The target is the biotin synthesis protein BioH from Gammaproteobacteria.

Target sequence: MTVASSPCFSAREGWPGIKPEILGGFQQQLSDDFQRTVERFLALQTLGTETARQDARTLKSVVLAQPMPDVDVLNGGLEILKTVDLREALKNVNMPFLRLYGYLDGLVPRKIVPLLDTLWPHSTSQIMAKAAHAPFISHPAAFCQALMTLKSSL

Starting minibinder sequence: SNFNSISVDDLIYIFRLEKSVNPAVDIESVERLVRRYDKDGSGRLDMRQFYLIYAIVNFFSMFGARIQ

Computed backbone of the complex, before any changes:
Amino acid sequence: MTVASSPCFSAREGWPGIKPEILGGFQQQLSDDFQRTVERFLALQTLGTETARQDARTLKSVVLAQPMPDVDVLNGGLEILKTVDLREALKNVNMPFLRLYGYLDGLVPRKIVPLLDTLWPHSTSQIMAKAAHAPFISHPAAFCQALMTLKSSL
Amino acid sequence: SNFNSISVDDLIYIFRLEKSVNPAVDIESVERLVRRYDKDGSGRLDMRQFYLIYAIVNFFSMFGARIQ
Repeated sequence: MTVASSPCFSAREGWPGIKPEILGGFQQQLSDDFQRTVERFLALQTLGTETARQDARTLKSVVLAQPMPDVDVLNGGLEILKTVDLREALKNVNMPFLRLYGYLDGLVPRKIVPLLDTLWPHSTSQIMAKAAHAPFISHPAAFCQALMTLKSSL
Repeated sequence: SNFNSISVDDLIYIFRLEKSVNPAVDIESVERLVRRYDKDGSGRLDMRQFYLIYAIVNFFSMFGARIQ
């Protein structure tokens, strides 16, 4: 199962995604104010949900409690998000697979779901109507139920 | 199935499945994080521990970063 995942996060011709200038903006800000930039990125994952403010606080709390990587590692990761395109590589993945999405997700737009259904026909998609990029925080019971149902089917 | 908790082995298996389509998932990082949360050594995690682990792994995997 993948959750709020995309083979190509950046917007491309015919492919909805994150505008590259938004990811570049986070890269520029990361050296200036590391913790605030990470917190802002985490907050974007919850926007639009009924519990967005509390969920952003939860994400910040659990993620920032971990030892943080160096700025260079995070900037390298943002560069990968900005430039990577795995859509061709995924055509070689033939295993059955569940893809889970939030309807309100601003980072992985729901419009990619039918495009991925076509591109990756061995997978099945499910869209959670009230979730955004972090359904494991906003809808933990429904998320865990979906995962336990998947485990039972193996 | 047990909806109140998940075994450590099942959680690791779920992440191994995700790694087959997302190579940024680092299984050694998952194992270290699971040991951090399974403080009583029971080999099981409650539902809150599970989704918090998932949130942490999701963040670090998105950046291709290891969890220390």

All structures and binding outcomes here are computed predictions, and none has been measured at the bench.

The first round combines L17N, V21I and F63S, and modeling suggests that the binder loses a great deal of affinity. In the starting design, Leu17 and Val21 on the binder's first helix meet target Leu154, Val93, Phe97 and Trp120, while Phe63 on its third helix sits among target Phe41, Leu74, Gly77 and Leu78. The variant cannot be placed reliably on the target. Making two hydrophobic contacts polar is a plausible cause, though the mutations cannot be judged separately. The starting sequence remains the working design.

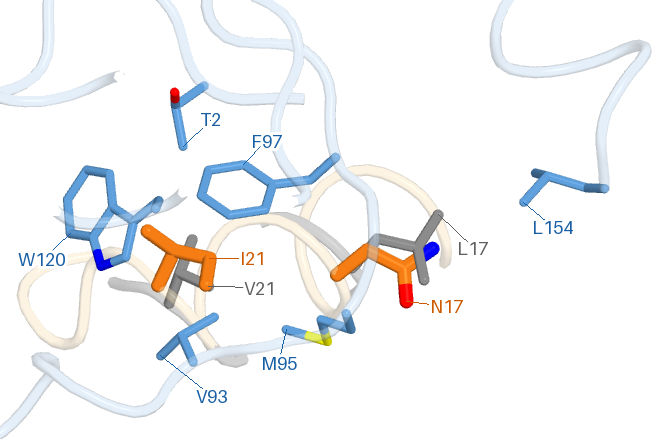
V21I and L17N, with old side chains in gray, new ones in orange, and target residues including Val93, Phe97, Trp120 and Leu154 in blue. Here and below, any dashes link polar atoms that lie close in one sampled model; a bond that most other predictions lack is treated as absent in the text.

For N2L, the predicted verdict is an equivalent binder. Asn2, in the binder's N-terminal loop, only grazes target Met148, and leucine finds no lasting contact at all. The added hydrophobic surface apparently has nothing to bury itself against, so Asn2 stays.

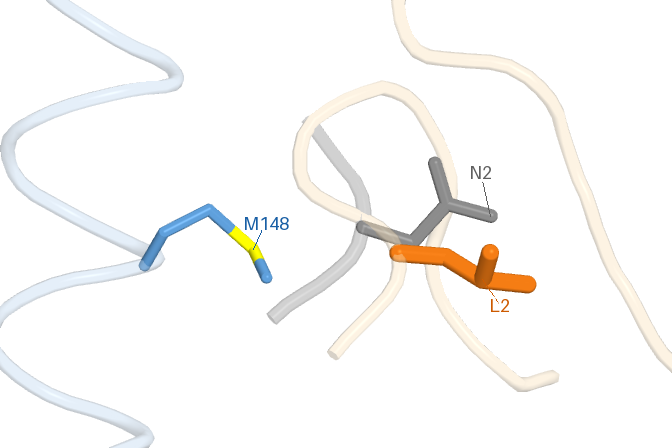
N2L beside target Met148.

According to the prediction, the F3M variant binds about as well as the working design. Phe3, in the same loop, rests on target Gln145 and Met148, whereas methionine merely brushes them. Elsewhere, binder Glu18 picks up target Thr2. The ring's packing seems dispensable, but the mutation offers no advantage and is set aside.

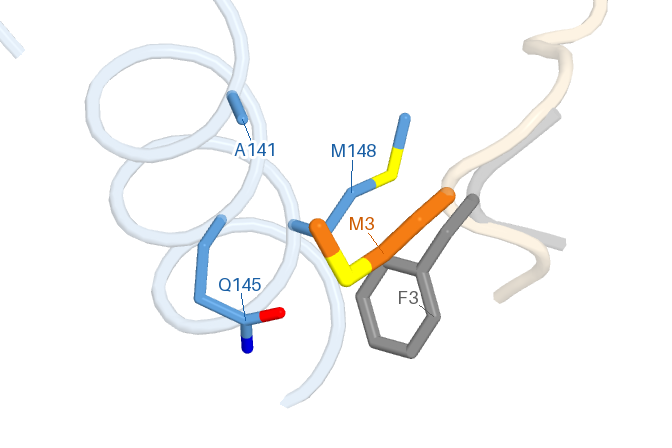
F3M with target Ala141, Gln145 and Met148.

Relative to the working design, F60N is expected to bind far worse. Phe60 projects from the binder's third helix onto a target loop at Gln66, Met68 and Pro69. With asparagine there, no trustworthy arrangement of the complex emerges. Methionine and proline are good partners for an aromatic face, and a small polar amide probably cannot cover them.

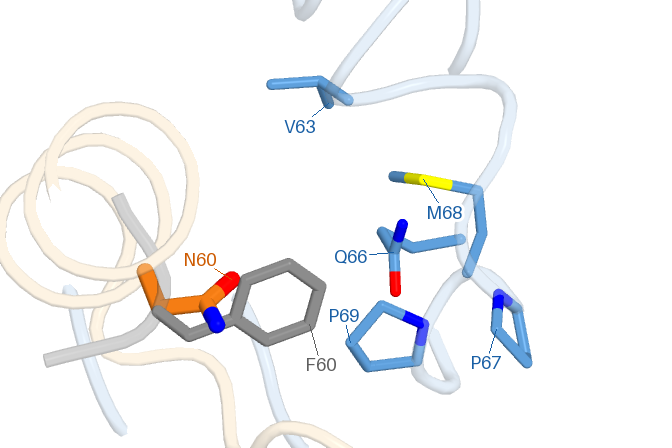
F60N with target Val63 and the loop from Gln66 to Pro69.

Next comes F60T, and the predicted call is sharply reduced binding. Again the binder has no dependable placement, so there are no new contacts to inspect. Threonine offers a methyl group, but it is short and its branching is unfavorable in a helix. Both replacements suggest that the target loop needs the broad nonpolar surface of binder Phe60, which is retained.

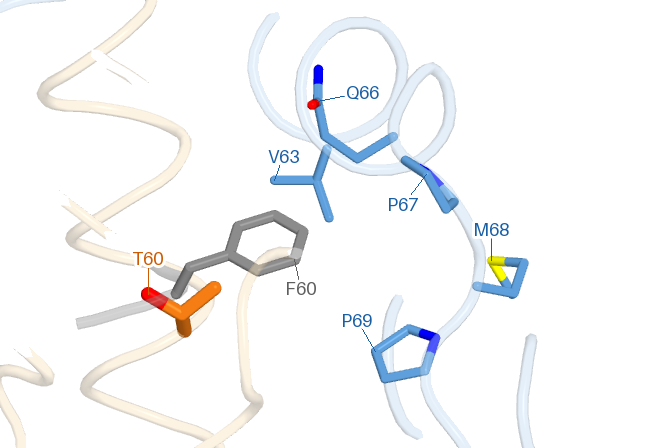
F60T with target Gln66, Pro67, Met68 and Pro69.

Variant Y51R, modeled against the target, shows a gain in affinity. Tyr51, on the binder's third helix, lies against target Phe136, Ile137 and Pro140. Arginine lies along target Phe136, Pro140 and Phe143 and adds a hydrogen bond to the Phe136 backbone. Its aliphatic stem may stand in for the ring while its tip supplies a polar interaction. Some contacts shift elsewhere too, so that bond need not be the whole explanation. Y51R enters the working design.

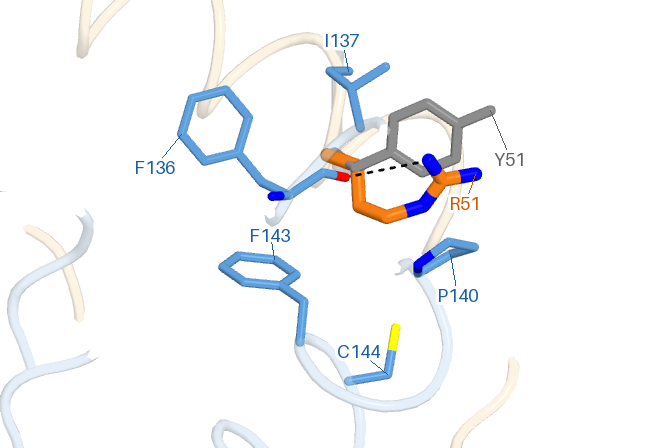
Y51R with target Phe136, Ile137, Pro140 and Phe143.

With V21F, I56W and F59L together, modeling suggests a large loss of affinity. At binder position 21, phenylalanine keeps target Val93 and Phe97 but trades Trp120 for Thr2. Binder Trp56 touches target Val62 and Gln66, as isoleucine does. Binder Phe59 spans target Val38, Leu42, Val63 and Met68, of which leucine reaches only Leu42. An underfilled pocket is one possible cause and the added bulk at 21 and 56 is another. None of the three is kept.

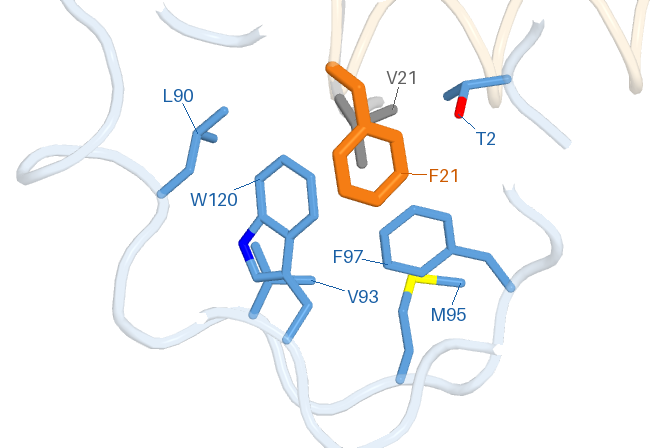
V21F with target Thr2, Val93, Phe97 and Trp120.

For A55L, F59S and M62F, all on the third helix, the computed verdict is a severely impaired binder. Leucine at 55 adds target Leu59 and Val62 to alanine's contacts, while serine at 59 only skims the pocket that phenylalanine fills. At 62, the new ring keeps target Phe9 and Phe41 but leaves Leu81 for Ile18, Leu107 and His133. Losing binder Phe59 is again a suspect, though again it is not isolated, and the set is dropped.

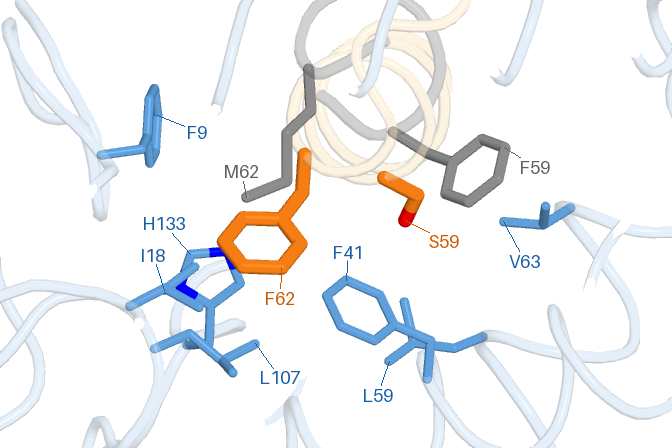
M62F and F59S with target Phe9, Phe41, Leu59, Val63 and His133.

According to the prediction, the I56S variant binds worse than the working design. Binder Ile56, midway along the third helix, leans on target Val62 and Gln66, and serine scarcely reaches either. Binder Leu33 and Ile67 come into contact with target Gln66, but apparently do not make up for the missing nonpolar bulk. Ile56 stays.

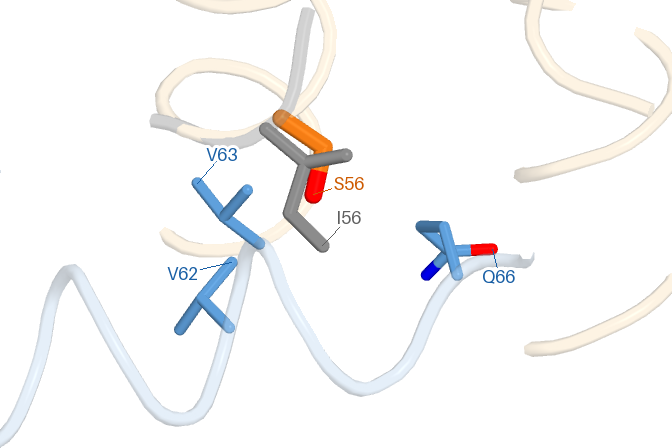
I56S with target Val62, Val63 and Gln66.

Compared with the working design, I56L is predicted to bind about the same. Leucine preserves the contacts with target Val62 and Gln66 and also reaches Val63. Set beside the serine result, this suggests that the position needs a reasonably sized hydrophobic side chain, with the exact branching mattering little. The working design is unchanged.

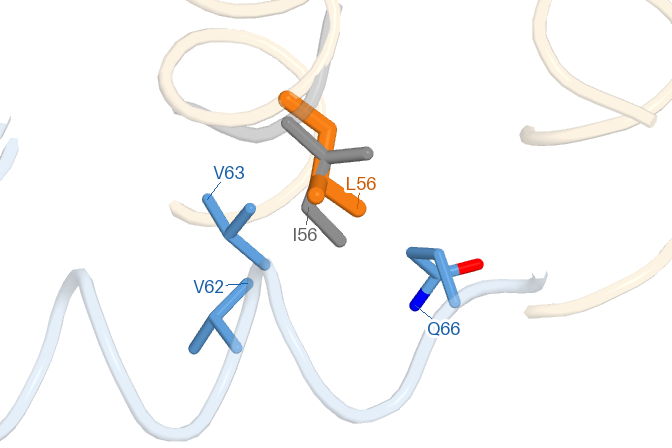
I56L with target Val62, Val63 and Gln66.

The next round looks at F3I, and the predicted call is no real effect on binding. Isoleucine rests on target Met148, just as phenylalanine does in the working design. With methionine also tolerated, this binder loop position appears undemanding among nonpolar residues. Phe3 remains.

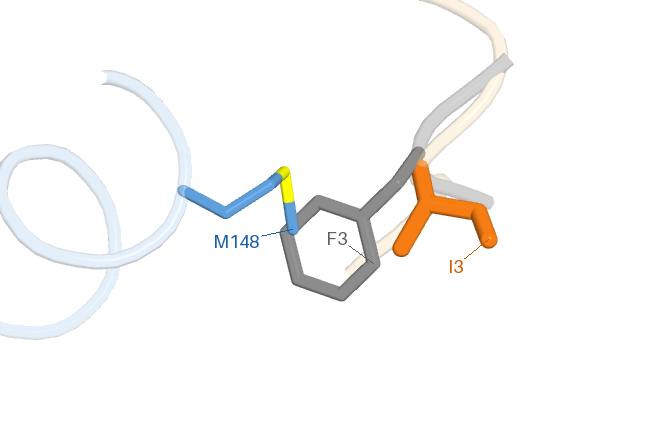
F3I beside target Met148.

Variant A55Y, assessed against the target, shows a large drop in predicted affinity. Binder Ala55 sits against target Phe136 and Ile137. Tyrosine keeps Phe136, extends to target Leu42, Leu59 and Val63, and hydrogen bonds to Gln45. Its neighbors pay for that reach: binder Asn58 loses target Phe136, and binder Phe59 loses target Val38 and Met68. The ring probably crowds a closely fitted stretch of helix, so alanine is retained.

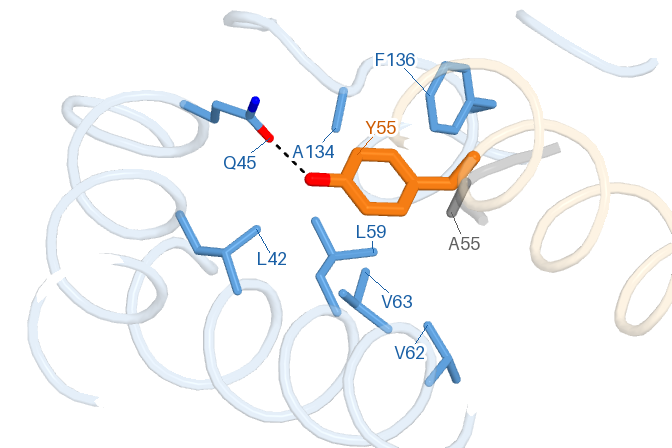
A55Y with target Leu42, Gln45, Leu59, Val63 and Phe136.

Modeling suggests that, with F63Q, the binder gives up much of its affinity. Glutamine still touches target Leu74 and Leu78, and its backbone hydrogen bonds to that of Gly77, but the contact with target Phe41 disappears. An amide is presumably a poor substitute for ring against ring in this hydrophobic site. Losing binder Phe63 is therefore enough by itself for a large predicted penalty, and the mutation is discarded.

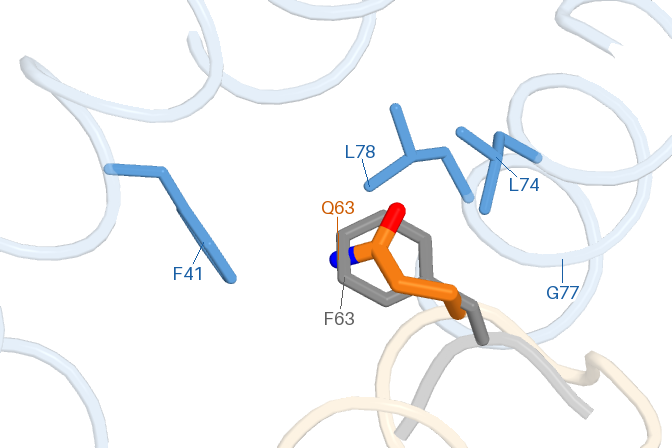
F63Q with target Phe41, Leu74, Gly77 and Leu78.

For L17F, R36E and A65K together, the predicted verdict is an impaired binder. Binder position 17 shifts from target Leu150 to Met95 and Phe97. Arg36, on the binder's second helix, hydrogen bonds to target Gln66, and binder loop residue Ala65 grazes target Pro69 and Val73, but neither replacement holds a contact. Binder Arg51 also loses its bond to the target backbone, and binder Val21 loses target Trp120. The cost cannot be assigned to any one mutation, and none is carried forward.

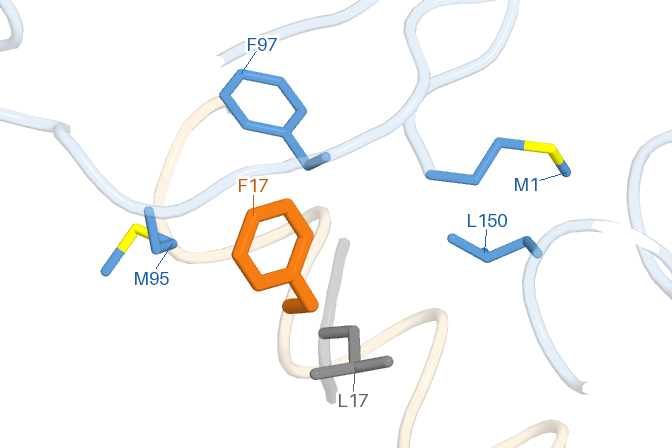
L17F with target Met1, Met95, Phe97 and Leu150.

By the prediction, the I14L variant binds much as the working design does. Both side chains reach from the binder's first helix to target Leu147 and Leu150. This aliphatic patch seems to accept either isomer, and Ile14 is left in place.

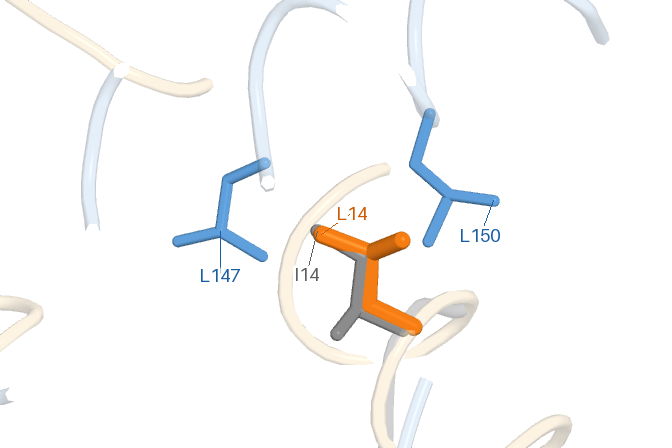
I14L with target Leu147 and Leu150.

Relative to the working design, N58H is expected to bind about equally well. Asn58, on the binder's third helix, touches target Phe136. Histidine keeps that contact, adds target His133, and hydrogen bonds to the backbone of target Val3 and Ala4. Those bonds may only repay the cost of stripping water from the polar groups. Asn58 stays.

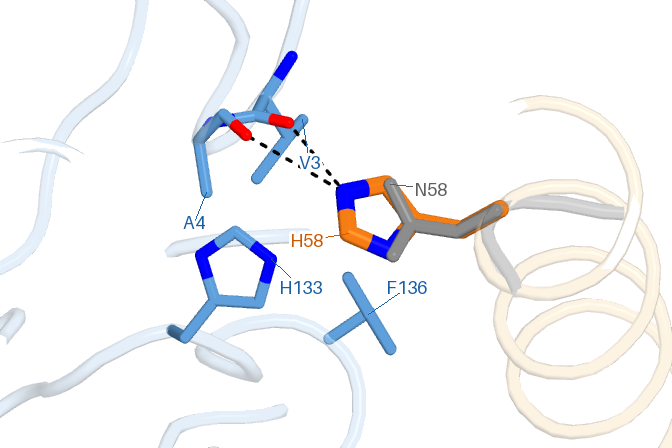
N58H with target Val3, Ala4, His133 and Phe136.

Turning to L52D, the predicted call is enhanced binding. Leucine and aspartate at this third-helix position both touch target Val62, and the carboxylate makes no salt bridge. Farther away, binder Phe3 gains target Gln145 and binder Ile6 gains target Cys144 and Met148, while other contacts lapse, including the hydrogen bond from binder Arg51. The local contacts do not explain the gain. L52D joins Y51R in the working design.

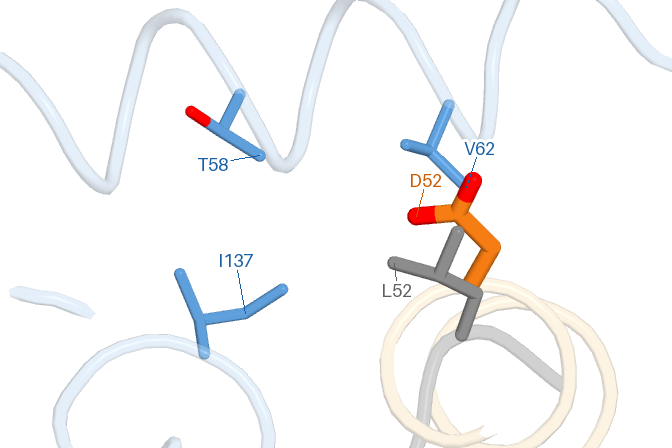
L52D with target Thr58, Val62 and Ile137.

Variant S20K, modeled against the target, shows essentially no change in affinity. Ser20, on the binder's first helix, lightly touches target Met1 and Met95, and the longer lysine settles against Met95. Restraining such a flexible side chain may cancel the benefit of that packing. The mutation is not adopted.

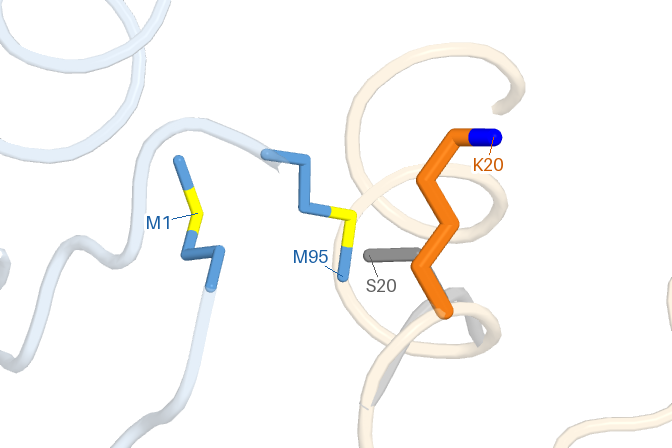
S20K with target Met1 and Met95.

Modeling suggests that, with Y13D, A24R and F50V, the binder gains affinity. On the first helix, Tyr13 rests on target Lys151, whereas aspartate has no stable partner. Binder loop residue Ala24 makes no lasting contact, but arginine stretches to target Phe9 and Leu81. On the third helix, valine at 50 keeps target Cys144 and gives up Phe143 and Leu147. Meanwhile binder Ile14 gains target Leu150, and binder Leu17 gains target Met95 and Phe97. The arginine's reach or a resettled first helix could be responsible, but no mutation is tested alone. All three are kept.

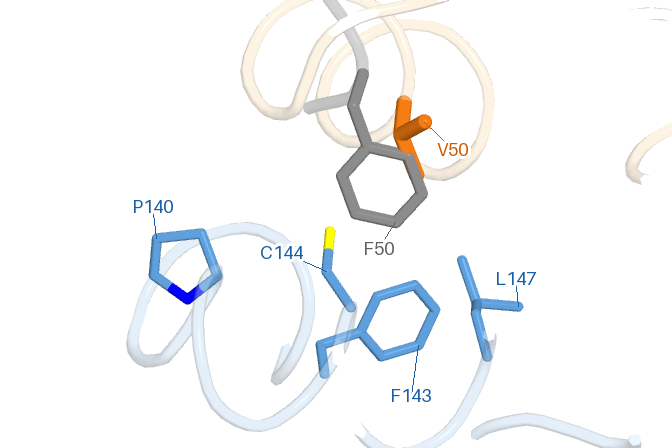
F50V with target Pro140, Phe143, Cys144 and Leu147.

The best design overall carries Y13D, A24R, F50V, Y51R and L52D. It is predicted to bind far better than the start, and its interface is modeled with confidence.

Final sequence: SNFNSISVDDLIDIFRLEKSVNPRVDIESVERLVRRYDKDGSGRLDMRQVRDIYAIVNFFSMFGARIQ

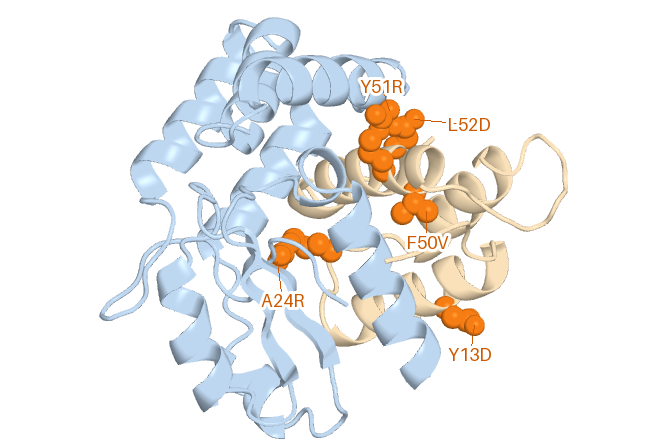
The whole final complex, with the target in pale blue, the binder in pale orange, and side chains that differ from the start as orange spheres.

For this target, the predictions favor a largely hydrophobic face on the binder's third helix. The clearest needs are phenylalanine at 60, over the target loop from Gln66 to Pro69, and at 63, against target Phe41, Leu74 and Leu78. Binder Phe59 probably belongs with them, although it is only ever changed alongside other residues. Position 55 does best small, and 56 suits isoleucine or leucine. Arginine is preferred to tyrosine at 51, and aspartate to leucine at 52.

On the first helix, aliphatic residues at 14, 17 and 21 cover target Leu147, Leu150, Met95, Phe97 and Trp120. Binder Asp13, Arg24 and Val50 are favored as a set, while the mutations tried at 2, 3, 14, 20 and 58 make little difference. The predictions argue against polar replacements at 56, 60 or 63, and against a bulky residue at 55, even one that makes new contacts of its own.